Side-chain swaps in a nanobody against a bacterial ferredoxin

Target, bacterial ferredoxin: MSDLCTISFPATDYPPLTLQPHQNLSEHLTIQNSPVLFGCRTGICGTCLVEVFGEISPPQLDEQEMLETLAPQQPNARLACQLNCTKNIEIRRLEK

Starting nanobody (both chains numbered sequentially): EVQLVESGGGLVQAGGSLRLSCVASGIDFDEILQAWYRQPPGNERDWVATIIKDITLYADSVKGRFTVSRDNAKNTLYLQMNSLEPEDTATYYCWDYDDYIWGQGTLVTVSS

Backbone model:
């Protein structure tokens, strides 16, 4: 029995996507199928900034430093290009 | 109706400068995130610059030559492009995070 990873986008018109475990979001999410815009795919551009809810690995040091600059005091903020899908998660655009 | 309209593109010789504008209507450019992307002929859109509130971020290929800024009173996003190179030839698009919308683009052609 395979453990698929479902990514949902509440409060949007985008339907959920299903990925294989450990697939990187930036390789599968596009401007056509998600509310997430990828630019650099290396965590420096900021356009993939989102909120993530659900079980996901914590940010590594480089991502954490960028998040402290771009989204201070936003505990669920992540750079989507740094995420690998392992469990079902919800992704939302960051609110001000 | 919500729109972004880019302007300021044109033909310029290498080493020259251009200032692009993106005027928003139907929305206010807010404090969250706006970006410039560009699409070279026959290629995909590439990220150029991002502005989040007063924080600016740039692709390595344009760092030091391009400057993004925003004038909220005029609801306008700017891209100042200096020391232009032929590789900068592309259609430039502005993008707004809150509404997830693009402008229609403005063409920049840099000749050698």
């Amino acid at each position: 029995m395979s453990d698929l990873c479902t990514i949902s986008f509440p409060a949007t018109d985008y339907p959920p996507l299903t990925l294989q475990p450990h697939q990187n979001l930036s390789e599968h999410l596009t401007i056509q199928n998600s509310p997430v815009l990828f630019g650099c795919r290396t965590g420096i551009c900021g356009t993939c900034l989102v909120e993530v809810f659900g079980e996901i690995s914590p940010p590594q040091l480089d991502e954490q430093e960028m998040l402290e600059t771009l989204a201070p005091q936003q505990p669920n903020a992540r750079l989507a290009c740094q995420l690998n899908c392992t469990k079902n998660i919800e992704i939302r655009r960051l609110e001000k | 109706e919500v729109q972004l309209v880019e302007s300021g593109g044109g033909l310029v010789q290498a080493g020259g400068s251009l200032r692009l504008s993106c005027v928003a209507s139907g929305i206010d450019f807010d404090e969250i995130l706006q970006a410039w992307y560009r699409q070279p002929p026959g290629n995909e859109r590439d990220w150029v610059a991002t502005i989040i509130k007063d924080i600016t971020l740039y692709a390595d290929s344009v760092k030091g030559r391009f400057t993004v800024s925003r004038d909220n009173a005029k609801n306008t996003l700017y891209l100042q492009m200096n020391s232009l190179e032929p590789e900068d030839t592309a259609t430039y698009y502005c993008w707004d995070y809150d509404d997830y919308i693009w402008g229609q683009g403005t063409l920049v052609t840099v000749s050698s």

All structures and binding effects described here were computed rather than measured.

The first candidate had proline in place of the binder's Ala35, a CDR1 residue that grazed the target's Thr47. Introduced into the binder, proline compromised the predicted affinity. No reliable pose emerged, perhaps because its ring and missing amide hydrogen disturbed the local backbone. The starting design remained the parent.

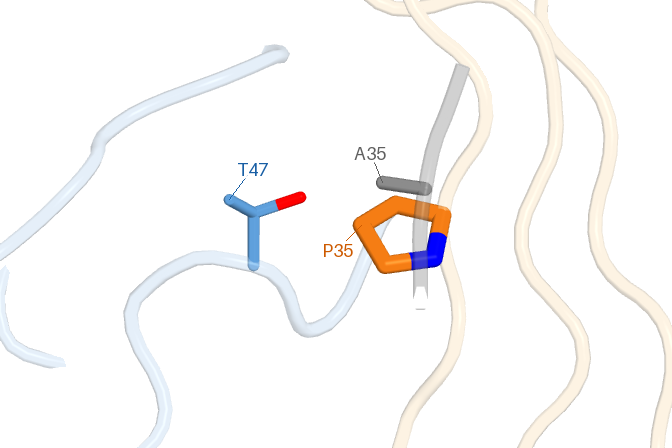
Proline in place of Ala35 near the target's Thr47, with the old side chain gray, the new one orange and the target blue. Here and below, any dashes link polar atoms that lie close in one sampled model; the text follows the consensus of the predictions, so the two can differ.

Next came glutamate in place of Asp30, which formed a salt bridge from CDR1 to the target's Lys96. The model suggested that this left affinity where it was. The bridge survived, as expected with the charge preserved, and the binder's Tyr100 gained contact with the target's Val36. The swap was not kept.

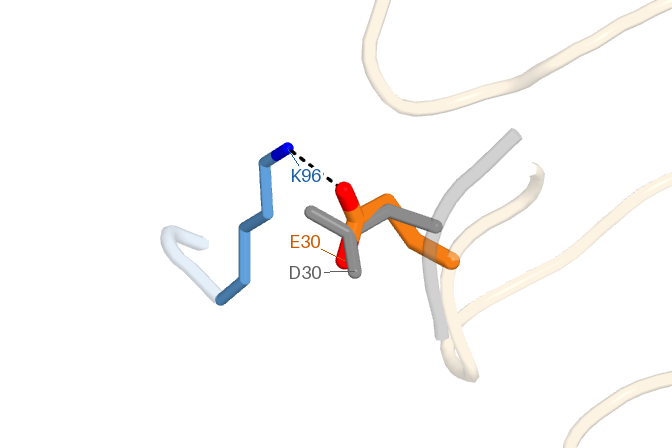
Glutamate in place of Asp30, with the target's Lys96.

Glycine was tried in place of Lys53, a CDR2 residue with no lasting target contact. Once it was introduced, the nanobody was predicted to bind neither more tightly nor more weakly. Glycine also stayed clear of the target, and the parent kept its lysine.

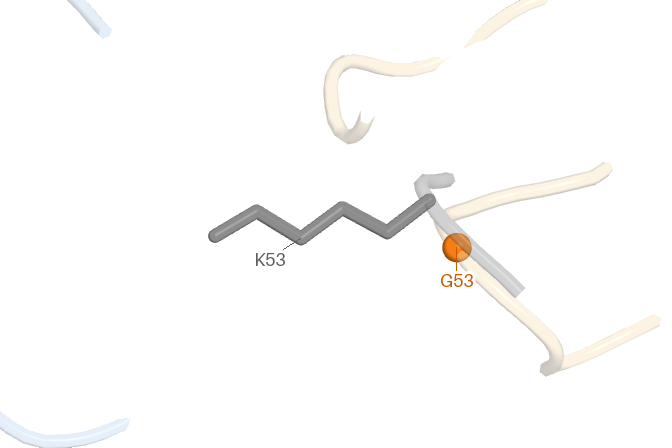
Glycine in place of Lys53, with no target residue close enough to draw.

A combined candidate put threonine in place of both Ile52 and Leu57 in CDR2, with asparagine in place of Asp98 and glutamate in place of Asp99 in CDR3. Ile52 had rested on the target's Leu70, while Leu57 brushed Ile44, Cys45 and Leu70. Asp98 had hydrogen-bonded through its backbone to the target's Arg93, which Asp99 only skimmed. According to the prediction, the set made the binder better at holding the target. Thr57 settled against Ile44 and Cys45, the other swapped positions kept their contacts, and the hydrogen bond to the target's Thr47 passed from the binder's Tyr37 to Thr50. Smaller side chains may have let CDR2 sit closer, although no single swap could be credited from this candidate. It became the parent.

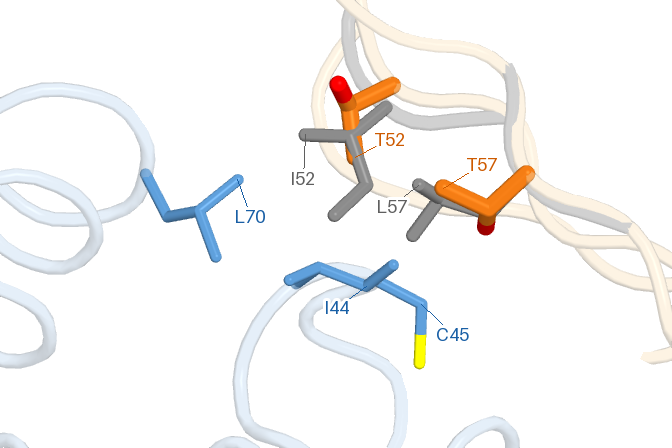
Threonine in place of Leu57 and Ile52, with the old binder laid onto the new pose beside the target's Ile44, Cys45 and Leu70.

Another combination placed tyrosine at Asp30, threonine at Leu33, arginine at Asp54 and leucine at Tyr97. Asp30 now lacked a steady partner, and Asp54 grazed the target's Thr69. Leu33 lay against the target's Gly46 and Thr47, and Tyr97 packed against Leu49 and Leu94 while hydrogen-bonding to their backbones. Together the swaps were expected to weaken the complex. Leu97, which has no hydroxyl, only brushed Leu49, and the other new residues made no lasting contact. The losses at 33 and 97 were plausible causes, though neither was isolated. All the swaps were dropped.

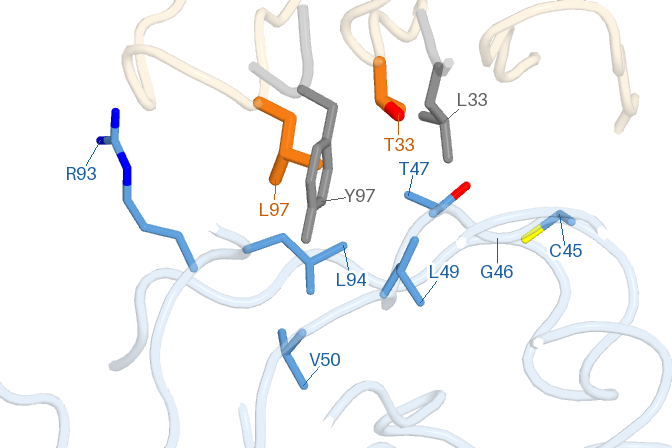
Leucine in place of Tyr97 and threonine in place of Leu33, near the target's Cys45, Gly46, Thr47, Leu49 and Leu94.

Threonine was then put in place of the unengaged Asp30. What this did, in the model, was leave binding as it was. Threonine found no partner either, suggesting that the charge mattered little here. The parent stood.

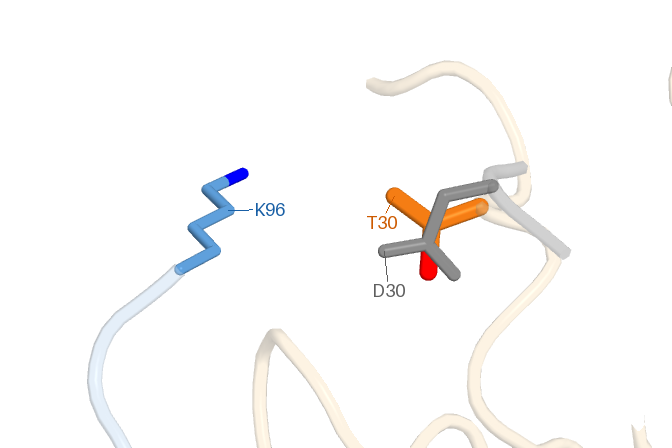
Threonine in place of Asp30, with the target's Lys96.

The next candidate had arginine in place of Ile55, which packed from CDR2 against the target's Met66. Introduced into the binder, arginine improved the computed affinity. It kept that packing and added a hydrogen bond to the backbone of the target's Ile44, although the binder's Arg45 and Tyr100 lost contacts. A long aliphatic stem ending in hydrogen-bond donors probably suited a methionine with exposed backbone nearby. Arg55 was carried forward.

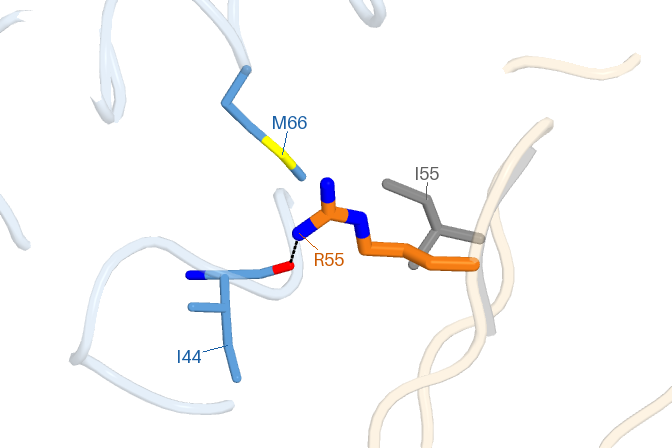
Arginine in place of Ile55, with the target's Ile44 and Met66.

Isoleucine was restored in place of Thr52, which touched the target's Leu70. The model suggested that this left affinity lower than before. Isoleucine reached the target's Gly46 as well as Leu70, but the binder's Leu33, Thr50 and Thr57 lost their hold on Gly46, Cys45 and Ile44, respectively. The extra bulk may have propped its neighbors away from the target. Threonine stayed.

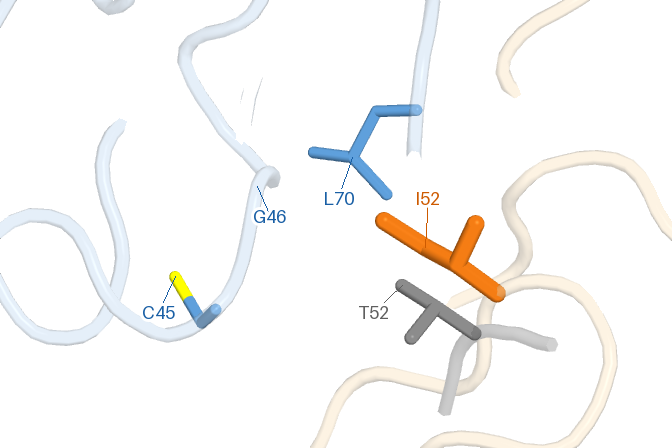
Isoleucine in place of Thr52, with the target's Cys45, Gly46 and Leu70.

In CDR1, threonine went in place of Ile32, which just reached the target's Leu70. Once it was introduced, predicted binding became neither tighter nor weaker. The faint contact vanished, apparently having contributed little, and the parent was unchanged.

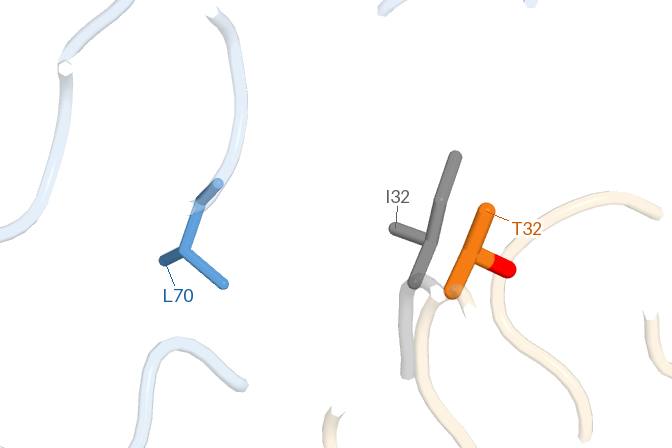
Threonine in place of Ile32, with the target's Leu70.

Proline was tried in place of Asp54, the CDR2 residue skimming the target's Thr69. According to the prediction, it made the binder no better or worse at holding the target. The ring packed against Thr69, but the binder's Arg55 lost its hydrogen bond to Ile44, so gain and loss may have canceled. Proline was not adopted.

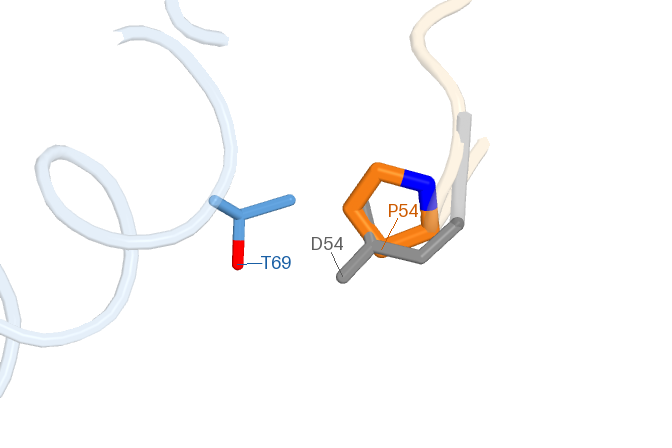
Proline in place of Asp54, with the target's Thr69.

Tryptophan went in place of Thr57, which sat against the target's Ile44 and Cys45. This was expected to weaken the complex severely. No dependable pose was found, most likely because the indole was too large for a site that had accommodated leucine and threonine. The parent kept Thr57.

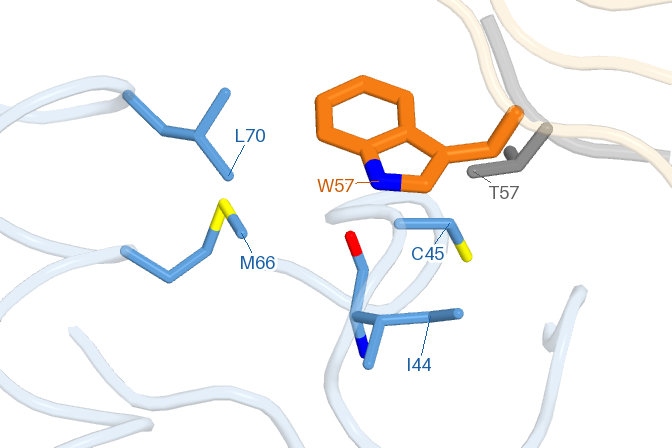
Tryptophan in place of Thr57, with the target's Ile44, Cys45, Met66 and Leu70.

In CDR3, tyrosine was put in place of Asn98, which by now leaned on the target's Lys96. What the swap did was boost predicted binding. Tyrosine spread across the target's Leu94, Glu95 and Lys96, while the binder's Trp95 gained packing on Thr47, and Tyr100 on Pro35 and Leu37. The broad ring probably covered the nonpolar parts of the target's tail and steadied the loop. This candidate became the parent.

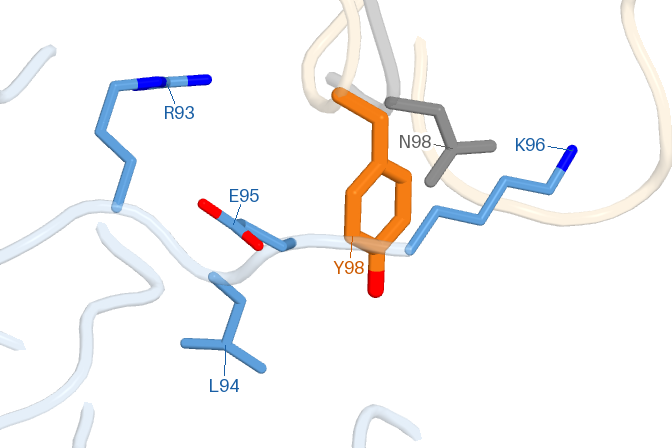
Tyrosine in place of Asn98, with the target's Arg93, Leu94, Glu95 and Lys96.

Aspartate followed in place of Tyr98, which lay along that same stretch. Introduced into the binder, it compromised the modelled affinity. Aspartate formed a salt bridge with the target's Lys96 but gave up Leu94 and Glu95, and the binder's Trp95, Tyr100 and Trp102 each lost packing. An exposed ion pair, competing with water, seemed a poor exchange for the ring. Tyrosine was retained.

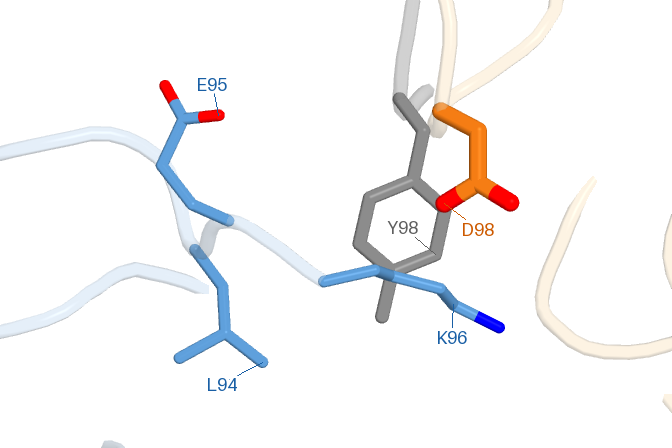
Aspartate in place of Tyr98, with the target's Leu94, Glu95 and Lys96.

Leucine was tried in place of Thr52, still resting on the target's Leu70. The model suggested that it left affinity lower than before. Leucine kept the same contact, so the contacts offered no explanation, but the result echoed isoleucine and implied a preference for a smaller or more polar residue. The swap was discarded.

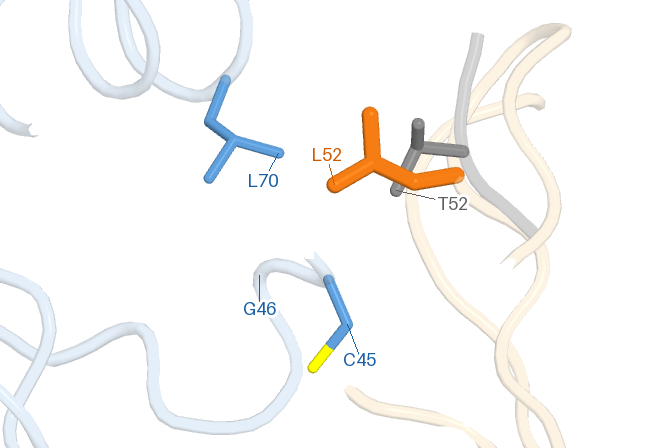
Leucine in place of Thr52, with the target's Cys45, Gly46 and Leu70.

Glycine then went in place of Phe29, a CDR1 residue that made no steady contact. Once it was introduced, the nanobody became a tighter binder in the prediction. The contacts did not explain this: glycine touched nothing steadily, the binder's Leu33 and Tyr100 lost some packing, and an Asp30 salt bridge to the target's Lys96, present again in the parent, disappeared. A change in loop shape was one possibility. Gly29 was carried forward.

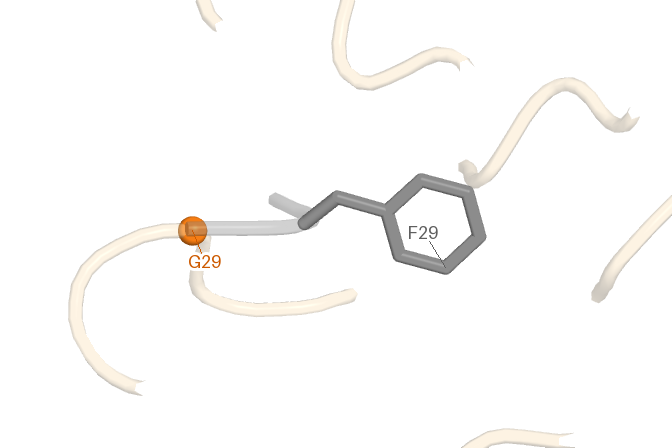
Glycine in place of Phe29, with no target residue close enough to draw.

On this parent, aspartate was again put in place of Tyr98, which now packed against the target's Glu95 and Lys96 and bonded through its backbone to Arg93. According to the prediction, it made the binder worse at holding the target. The salt bridge to Lys96 formed again, but the packing and backbone bond were lost, and the binder's Trp95 and Tyr97 also shed contacts. Small gains in CDR1 apparently could not compensate, and Tyr98 stayed.

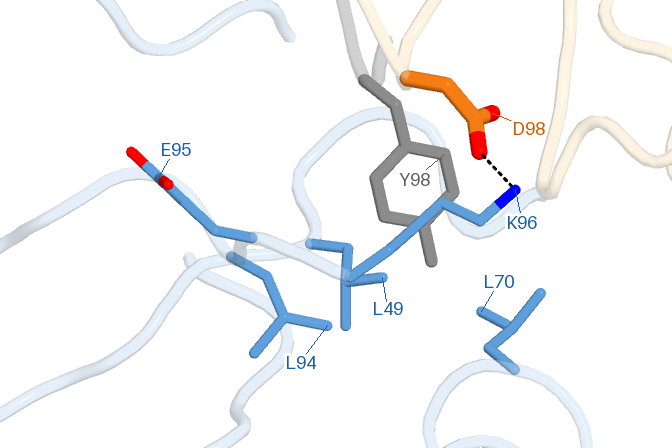
Aspartate in place of Tyr98, with the target's Leu49, Leu70, Leu94, Glu95 and Lys96.

The best design therefore carried Gly29, Thr52, Arg55, Thr57, Tyr98 and Glu99. It was predicted to bind far better than the starting nanobody, with moderate confidence in the modelled interface.

Final sequence: EVQLVESGGGLVQAGGSLRLSCVASGIDGDEILQAWYRQPPGNERDWVATITKDRTTYADSVKGRFTVSRDNAKNTLYLQMNSLEPEDTATYYCWDYYEYIWGQGTLVTVSS

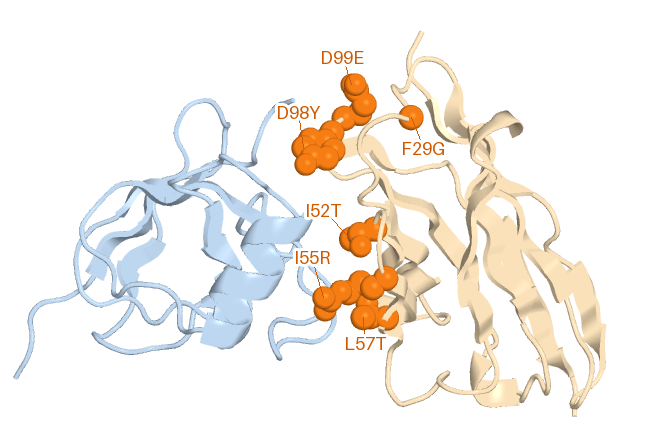
The final complex, with the target pale blue, the binder pale orange and the side chains that differ from the start as orange spheres.

The predictions favored a binder that laid aromatic side chains over the target's loops and hydrogen-bonded to their backbone. The binder's Tyr37, Trp47, Trp95 and Trp102, never themselves swapped, covered the target's Leu37 to Cys40, Cys45 and Thr47, with Tyr100 on Pro35. Tyr97 and Tyr98 held the tail from Arg93 to Lys96, and Leu33 packed against Gly46 and Leu49. CDR2 did best with compact threonines at 52 and 57, facing the target's Leu70, Ile44 and Cys45, and with arginine at 55 reaching Met66 and the Ile44 backbone. Glycine was preferred to phenylalanine at 29 for unclear reasons, while positions 30, 32, 53 and 54 tolerated the single swaps tried. The predictions argued against proline at 35, larger aliphatic residues at 52, tryptophan at 57, and trading the ring at 98 for a salt bridge.